Student: The target is a DUF6129 domain-containing protein from Pseudomonadota.

Target sequence: MIAPELIETVCQALAGGNARRPGIDRELREAFPGIAFSLCDDNDIPSRHKPLTTGEGFALYGIGSNGHCATLTSDPESASGLAIALTDDDDED

Starting minibinder: SMYSSAYRLALQVLRQKYPDILEIFRKDREEARKIVEEFLRKNGFNVEVDELMKAIEEFIKAQ

Modelled complex:
């Protein structure tokens, strides 16, 4: 279970283009040592999954509550980690 | 022992949640400290109050 307050806090930490800053995943792990963070490309996430929230240049997804199999969830009660999926604001190249 | 990267994220989020935090800090540092203490507790940042207070002060000086 990941608190809605934490989801909002992480979203705010990633604002202003921070999601693409080198080392952001390490900074998040240092700031929230009890939370599993993954960084990925939103283009690699099957479209049937809904994000927990979106921001400028990223979408946040929940990672399954058991942590045994990396499963995505749109339900924060089921989440035990967060996937930060980078979105492109520009063209495809 | 320093949380230099974490306090930068904490300051960024603090300013988003409390847009007037810098003004409060300048006017009443004790009130700003209470806000910072509650902010860190509520959001679960692994950052000490004194380090975030220093970060606020340094940010103000850099303006």
């Amino acid at each position: 279970m990941i608190a809605p307050e934490l989801i909002e806090t992480v979203c705010q930490a990633l604002a202003g283009g921070n999601a693409r800053r080198p080392g952001i995943d390490r900074e998040l792990r240092e700031a929230f040592p009890g939370i599993a963070f993954s960084l990925c490309d939103d283009n690699d996430i099957p479209s049937r999954h809904k994000p927990l929230t979106t921001g400028e240049g990223f979408a946040l997804y929940g990672i399954g509550s058991n942590g045994h199999c990396a499963t995505l969830t749109s339900d924060p009660e089921s989440a035990s980690g967060l996937a930060i999926a980078l979105t492109d604001d520009d063209d495809e190249d | 022992s320093m949380y230099s990267s974490a306090y930068r994220l904490a300051l960024q989020v603090l300013r988003q949640k409390y847009p007037d935090i810098l003004e409060i800090f300048r006017k009443d540092r004790e009130e700003a400290r209470k806000i910072v203490e509650e902010f860190l507790r509520k959001n679960g940042f692994n950052v000490e109050v004194d380090e975030l207070m220093k970060a606020i002060e340094e940010f103000i000086k850099a303006q």

Tutor: All structures and outcomes here are computed predictions, not measurements.

Student: Binder Ser5 rests on target Glu27, binder Leu9 on target Glu27 and Leu28, and binder Gln16 hydrogen-bonds to the backbone of target Gln12. Does the binder attach better after p.Ser5Gln/p.Leu9Gln/p.Gln16Met?

Tutor: No, it is predicted to attach less well, with no reliable placement. Losing leucine's hydrophobic packing may hurt, but the changes are not separated. The starting design remains our reference.

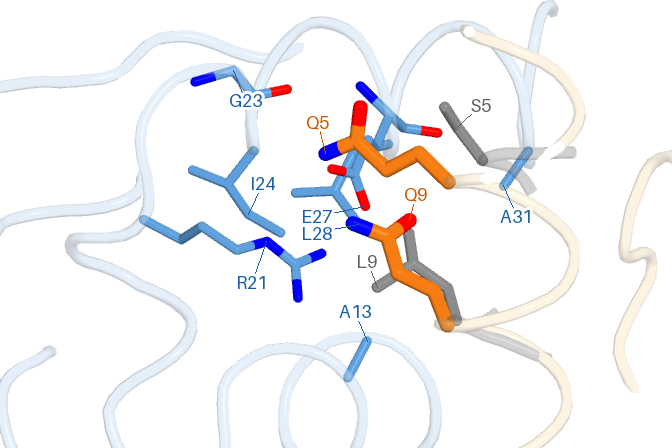
Changes p.Leu9Gln and p.Ser5Gln are overlaid on the reference pose near target Glu27 and Leu28, with old side chains gray, new ones orange and target residues blue. These views use one predicted model apiece and draw its polar contacts as dashes; a bond that most other predictions lack is treated as absent in the text.

Student: Binder loop residue Phe45 lies against target Thr9, Ala31 and Phe32. What does p.Phe45Tyr do to the interaction?

Tutor: It loosens the modelled interaction, leaving the pose uncertain. The added hydroxyl may suit this largely nonpolar patch poorly.

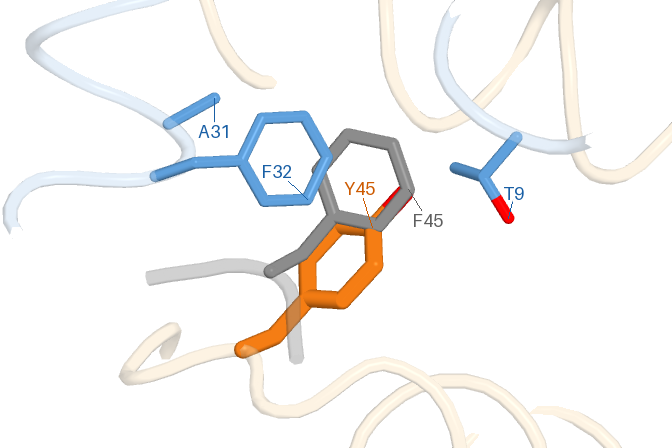
Change p.Phe45Tyr is overlaid on the reference pose beside target Thr9, Ala31 and Phe32.

Student: Binder Gly44, in that loop, grazes target Ala31 and Phe32. Should p.Gly44Ile enhance or reduce affinity?

Tutor: It is expected to reduce it, and no dependable complex emerges. The loop may need a backbone shape that glycine adopts more easily.

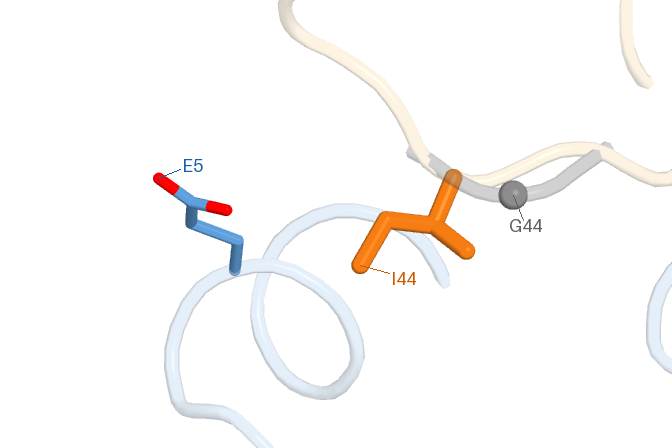
Change p.Gly44Ile appears with target Glu5.

Student: Lys42, in the binder's third helix, has no lasting target contact. Does the p.Lys42His variant bind more or less avidly?

Tutor: About equally, by prediction. The histidine brushes target Glu5, while binder Val13 loses target Thr9 and binder Asn46 loses its hydrogen bond to target Glu30. Position 42 seems peripheral, and the reference stays.

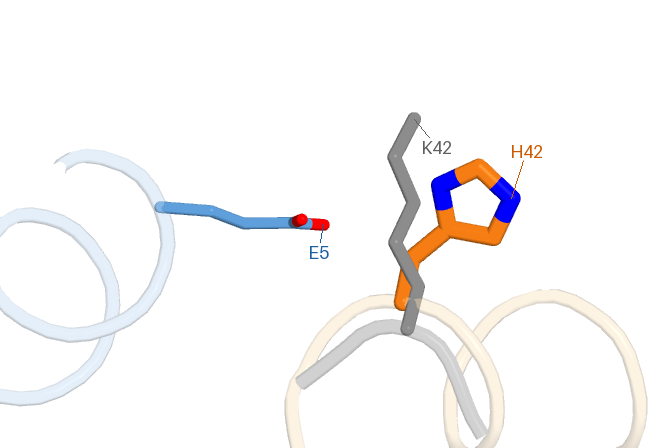
Change p.Lys42His appears with target Glu5.

Student: Ser5, in the binder's first helix, leans on target Glu27. Is the p.Ser5Gly version a better binder?

Tutor: Yes, it is predicted to be far better and becomes the reference. The glycine backbone hydrogen-bonds to target Glu30, and binder Arg8 gains a salt bridge with target Glu27. Removing the side chain probably lets the helix settle against these acidic residues.

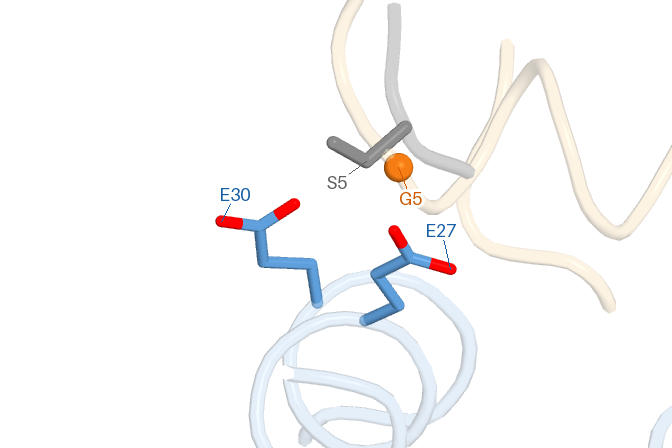
Change p.Ser5Gly appears with target Glu27 and Glu30.

Student: Along that helix, Leu9 contacts target Glu27 and Leu28, and binder Val13 contacts target Gln12 and Ala13. Does p.Leu9Gly/p.Val13Ile hold the target more firmly?

Tutor: No, far less firmly in the model, without a trustworthy pose. Glycine probably removes packing and weakens the helix, though isoleucine could also crowd the interface.

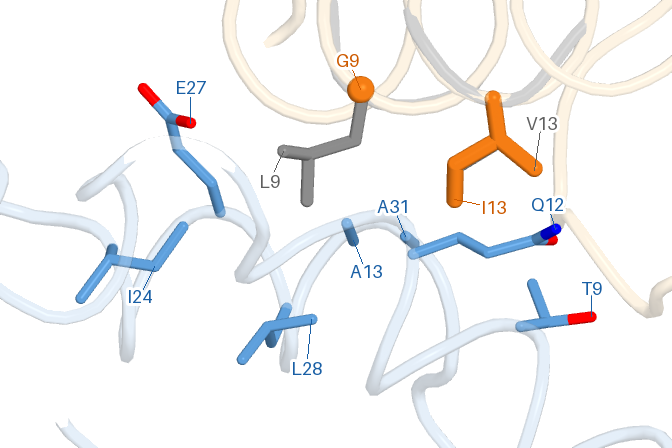
Changes p.Leu9Gly and p.Val13Ile are overlaid on the reference pose near target Gln12, Ala13, Glu27 and Leu28.

Student: Binder Gln12 hydrogen-bonds to target Asn18 and the backbone of target Gln12 and Ala13, the pair that binder Val13 touches. Binder Phe45 covers target Thr9, Ala31 and Phe32. Does p.Gln12Asn/p.Val13Leu/p.Phe45Met improve attachment?

Tutor: No, predicted attachment is weaker. The asparagine only skims target Arg21, the leucine keeps valine's partners, and the methionine retains just target Phe32. Lost hydrogen bonds might matter in this combination, but no single change can be blamed.

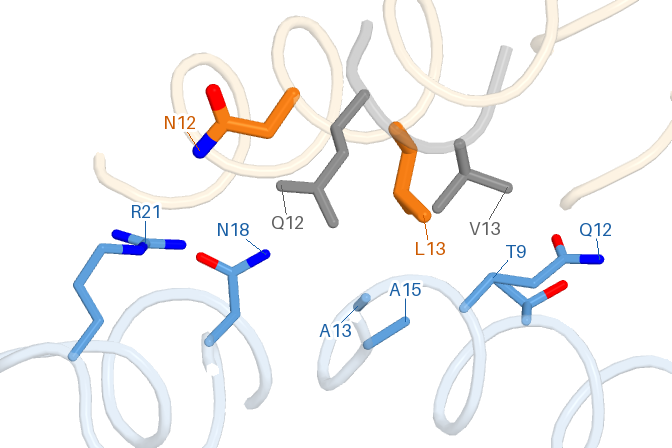
Changes p.Val13Leu and p.Gln12Asn appear with target Gln12, Ala13, Asn18 and Arg21.

Student: Ala6, in the binder's first helix, sits against target Glu30 and Ala31. How does p.Ala6Ser affect the interaction?

Tutor: It greatly loosens the computed interaction. Serine keeps only target Ala31. Its hydroxyl may be costly to bury, and serine favors helices less than alanine does.

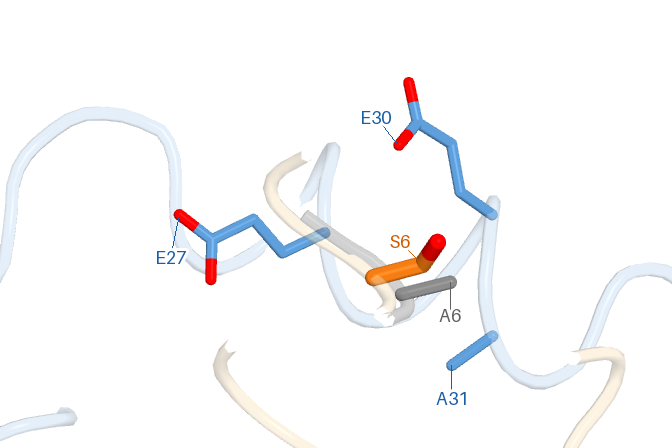
Change p.Ala6Ser appears with target Glu27, Glu30 and Ala31.

Student: Binder loop residue Asn46 hydrogen-bonds to the backbone of target Glu30, pairs backbone to backbone with target Ala31, and touches target Pro33. Is p.Asn46Pro affinity-enhancing or affinity-reducing?

Tutor: It is expected to be strongly reducing, with no convincing docking. Proline lacks both the backbone NH and the side-chain amide, so it probably cannot sustain those bonds.

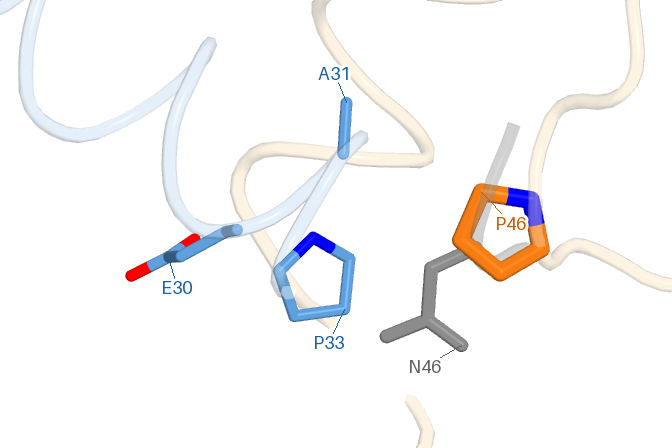
Change p.Asn46Pro appears with target Glu30, Ala31 and Pro33.

Student: Binder Val13 nestles against target Gln12 and Ala13. Does p.Val13Ala bind more or less avidly than the reference?

Tutor: Far less avidly, the prediction says. Alanine touches only target Ala13, and binder Gln12, Gln16 and Lys17 each lose a hydrogen bond. In this design, valine may brace those polar neighbors.

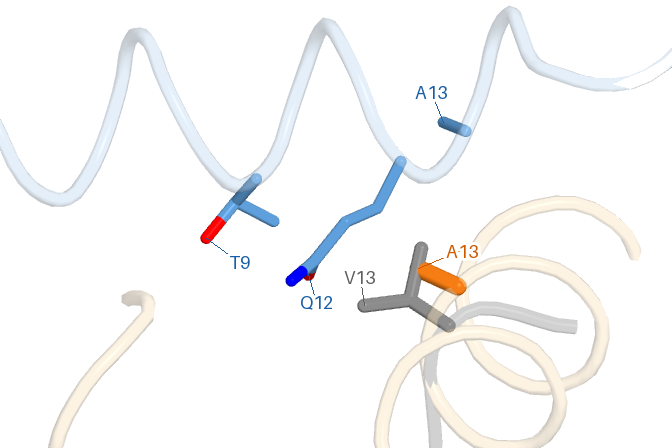
Change p.Val13Ala appears with target Thr9, Gln12 and Ala13.

Student: Binder Gln16 bonds to the backbone of target Gln12, and binder Phe45 meets target Thr9, Ala31 and Phe32. Does p.Gln16Met/p.Phe45Met make a better binder?

Tutor: Yes, a better predicted binder, and both changes enter the reference. Binder Met16 lies against target Gln12 and Ala15, and binder Met45 against target Phe32. Binder Leu9 also reaches target Ala13, and binder Gln12 bonds to the backbone of target Ala15. Flexible nonpolar chains may fit better here, though each methionine also appears in an earlier, weaker combination.

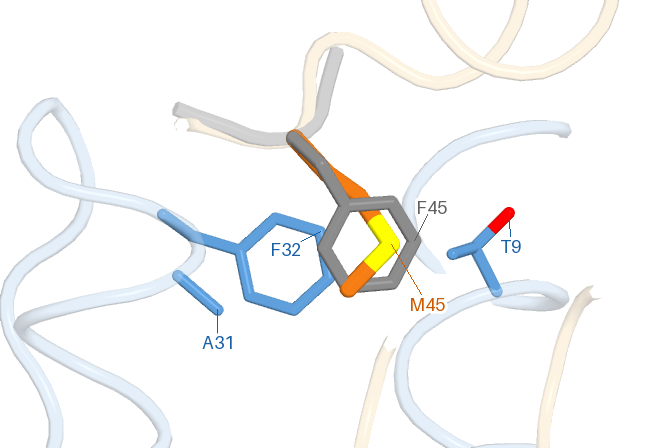
Change p.Phe45Met appears with target Thr9, Ala31 and Phe32.

Student: Binder Val13 now touches target Thr9, Gln12 and Ala13, binder Met45 touches target Phe32, and binder Lys42 has no stable partner. Is the target held more firmly with p.Val13Ser/p.Lys42His/p.Met45Ile?

Tutor: No, much less firmly, as modelled. The serine bonds to the backbone of target Thr9, the histidine grazes target Glu5, and the isoleucine keeps target Phe32, but binder Lys17 loses target Gln12. Since histidine alone is roughly neutral earlier, the polar serine or branched isoleucine is the likelier cause.

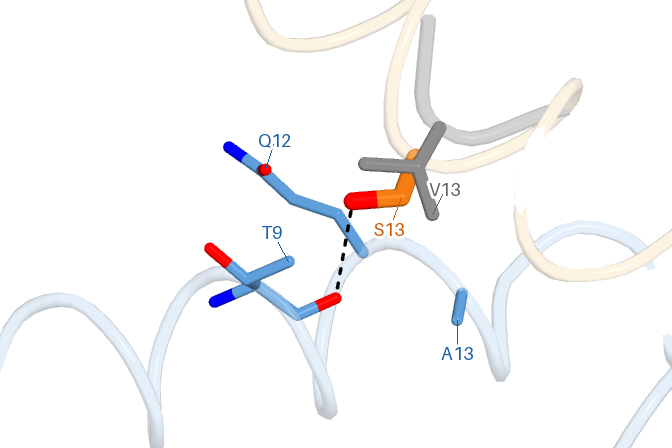
Change p.Val13Ser appears with target Thr9, Gln12 and Ala13.

Student: Binder Gln12 hydrogen-bonds to target Gln12, Ala15 and Asn18, while Lys34 and Leu40 in the binder's third helix make no persistent target contact. Does p.Gln12Asn/p.Lys34Arg/p.Leu40Ile attach better?

Tutor: Yes, it is predicted to attach better and becomes the reference. The asparagine merely brushes target Arg21, but the backbones of binder Gly5 and Ala6 bond to target Glu30, and binder Lys17 bonds to target Thr9. The helix may reseat, though which change helps is unresolved.

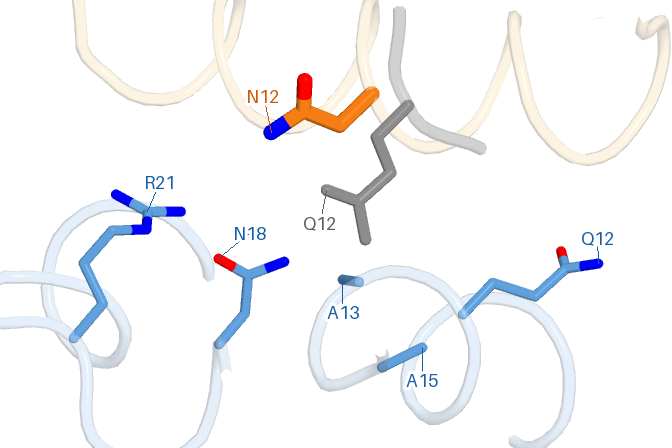
Change p.Gln12Asn appears with target Gln12, Ala15, Asn18 and Arg21.

Student: Lys17, in the binder's first helix, hydrogen-bonds to target Thr9 and Gln12 and rests against the latter. What does p.Lys17Glu do?

Tutor: It sharply loosens the predicted interaction, and no clear pose remains. Repulsion is plausible, since target Glu5 and Glu8 form salt bridges with this lysine in the starting design.

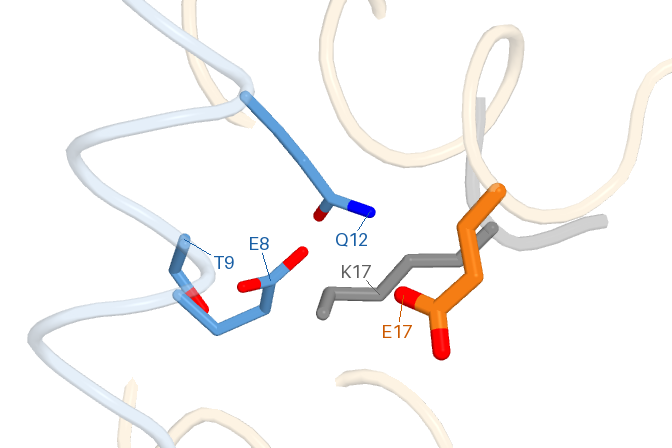
Change p.Lys17Glu appears with target Glu8, Thr9 and Gln12.

Student: With binder Lys17 on target Thr9 and Gln12, and binder Met45 on target Phe32, should p.Lys17Arg/p.Met45Phe enhance or reduce affinity?

Tutor: A large reduction is expected. Arginine keeps the hydrogen bonds but loses the packing against target Gln12, while phenylalanine regains target Thr9 and Ala31. These contacts do not explain so large a drop.

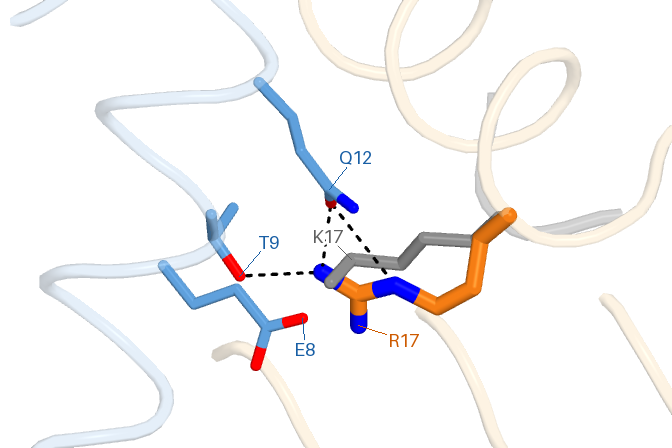
Change p.Lys17Arg appears with target Glu8, Thr9 and Gln12.

Student: Binder Val13 contacts target Gln12 and Ala13, while binder loop residue Asp20 has no regular target partner. Does p.Val13Ala/p.Asp20Lys bind more or less avidly?

Tutor: About equally in the prediction, so the reference stands. Alanine keeps both partners and the lysine finds none. Binder Asn12 gains a bond to the backbone of target Gln12, while binder Gly5 and Ala6 lose theirs to target Glu30. Alanine's earlier cost apparently depends on context, with either the newer reference or the added lysine compensating.

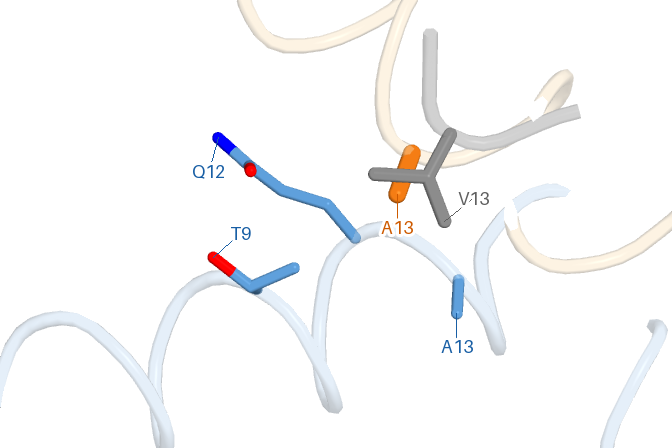
Change p.Val13Ala appears with target Thr9, Gln12 and Ala13.

Student: Which design comes out best overall?

Tutor: The one carrying p.Ser5Gly/p.Gln12Asn/p.Gln16Met/p.Lys34Arg/p.Leu40Ile/p.Phe45Met. It is predicted to bind far better than the start, with a confidently modelled interface.

Final sequence: SMYSGAYRLALNVLRMKYPDILEIFRKDREEARRIVEEFIRKNGMNVEVDELMKAIEEFIKAQ

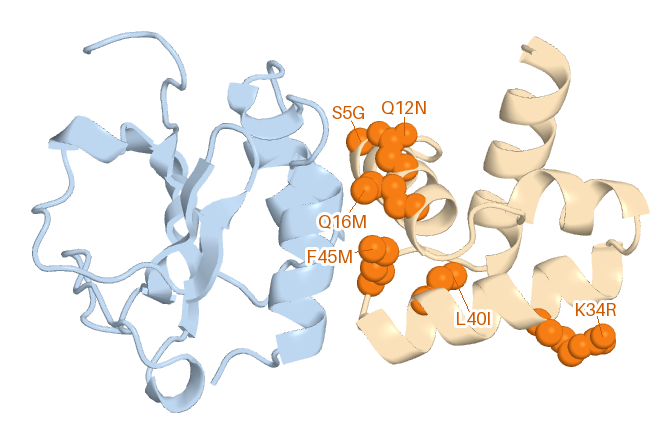
The whole final complex shows the target in pale blue and the binder in pale orange, with side chains that differ from the start as orange spheres.

Student: What does this target want from a binder?

Tutor: The predictions favor a helix with small Gly5 and Ala6 next to target Glu30, and a positive Arg8 facing target Glu27. Further along, they favor nonpolar binder residues: Leu9 against target Ala13, Glu27 and Leu28, Val13 against target Gln12 and Ala13, and Met16 against target Gln12 and Ala15. Binder Lys17 and Asn43 supply hydrogen bonds to target Thr9. In the binder's loop, the preferred set is flexible Gly44, nonpolar Met45 on target Phe32, and Asn46 bonding to the target backbone. Support for the methionines comes only as a pair.

On the binder, the predictions argue against serine at 6, glutamate at 17, isoleucine at 44, tyrosine at 45 and proline at 46. Replacing Leu9 looks risky, though that evidence comes from combined changes, and shrinking Val13 is tolerated in only one of the settings tried.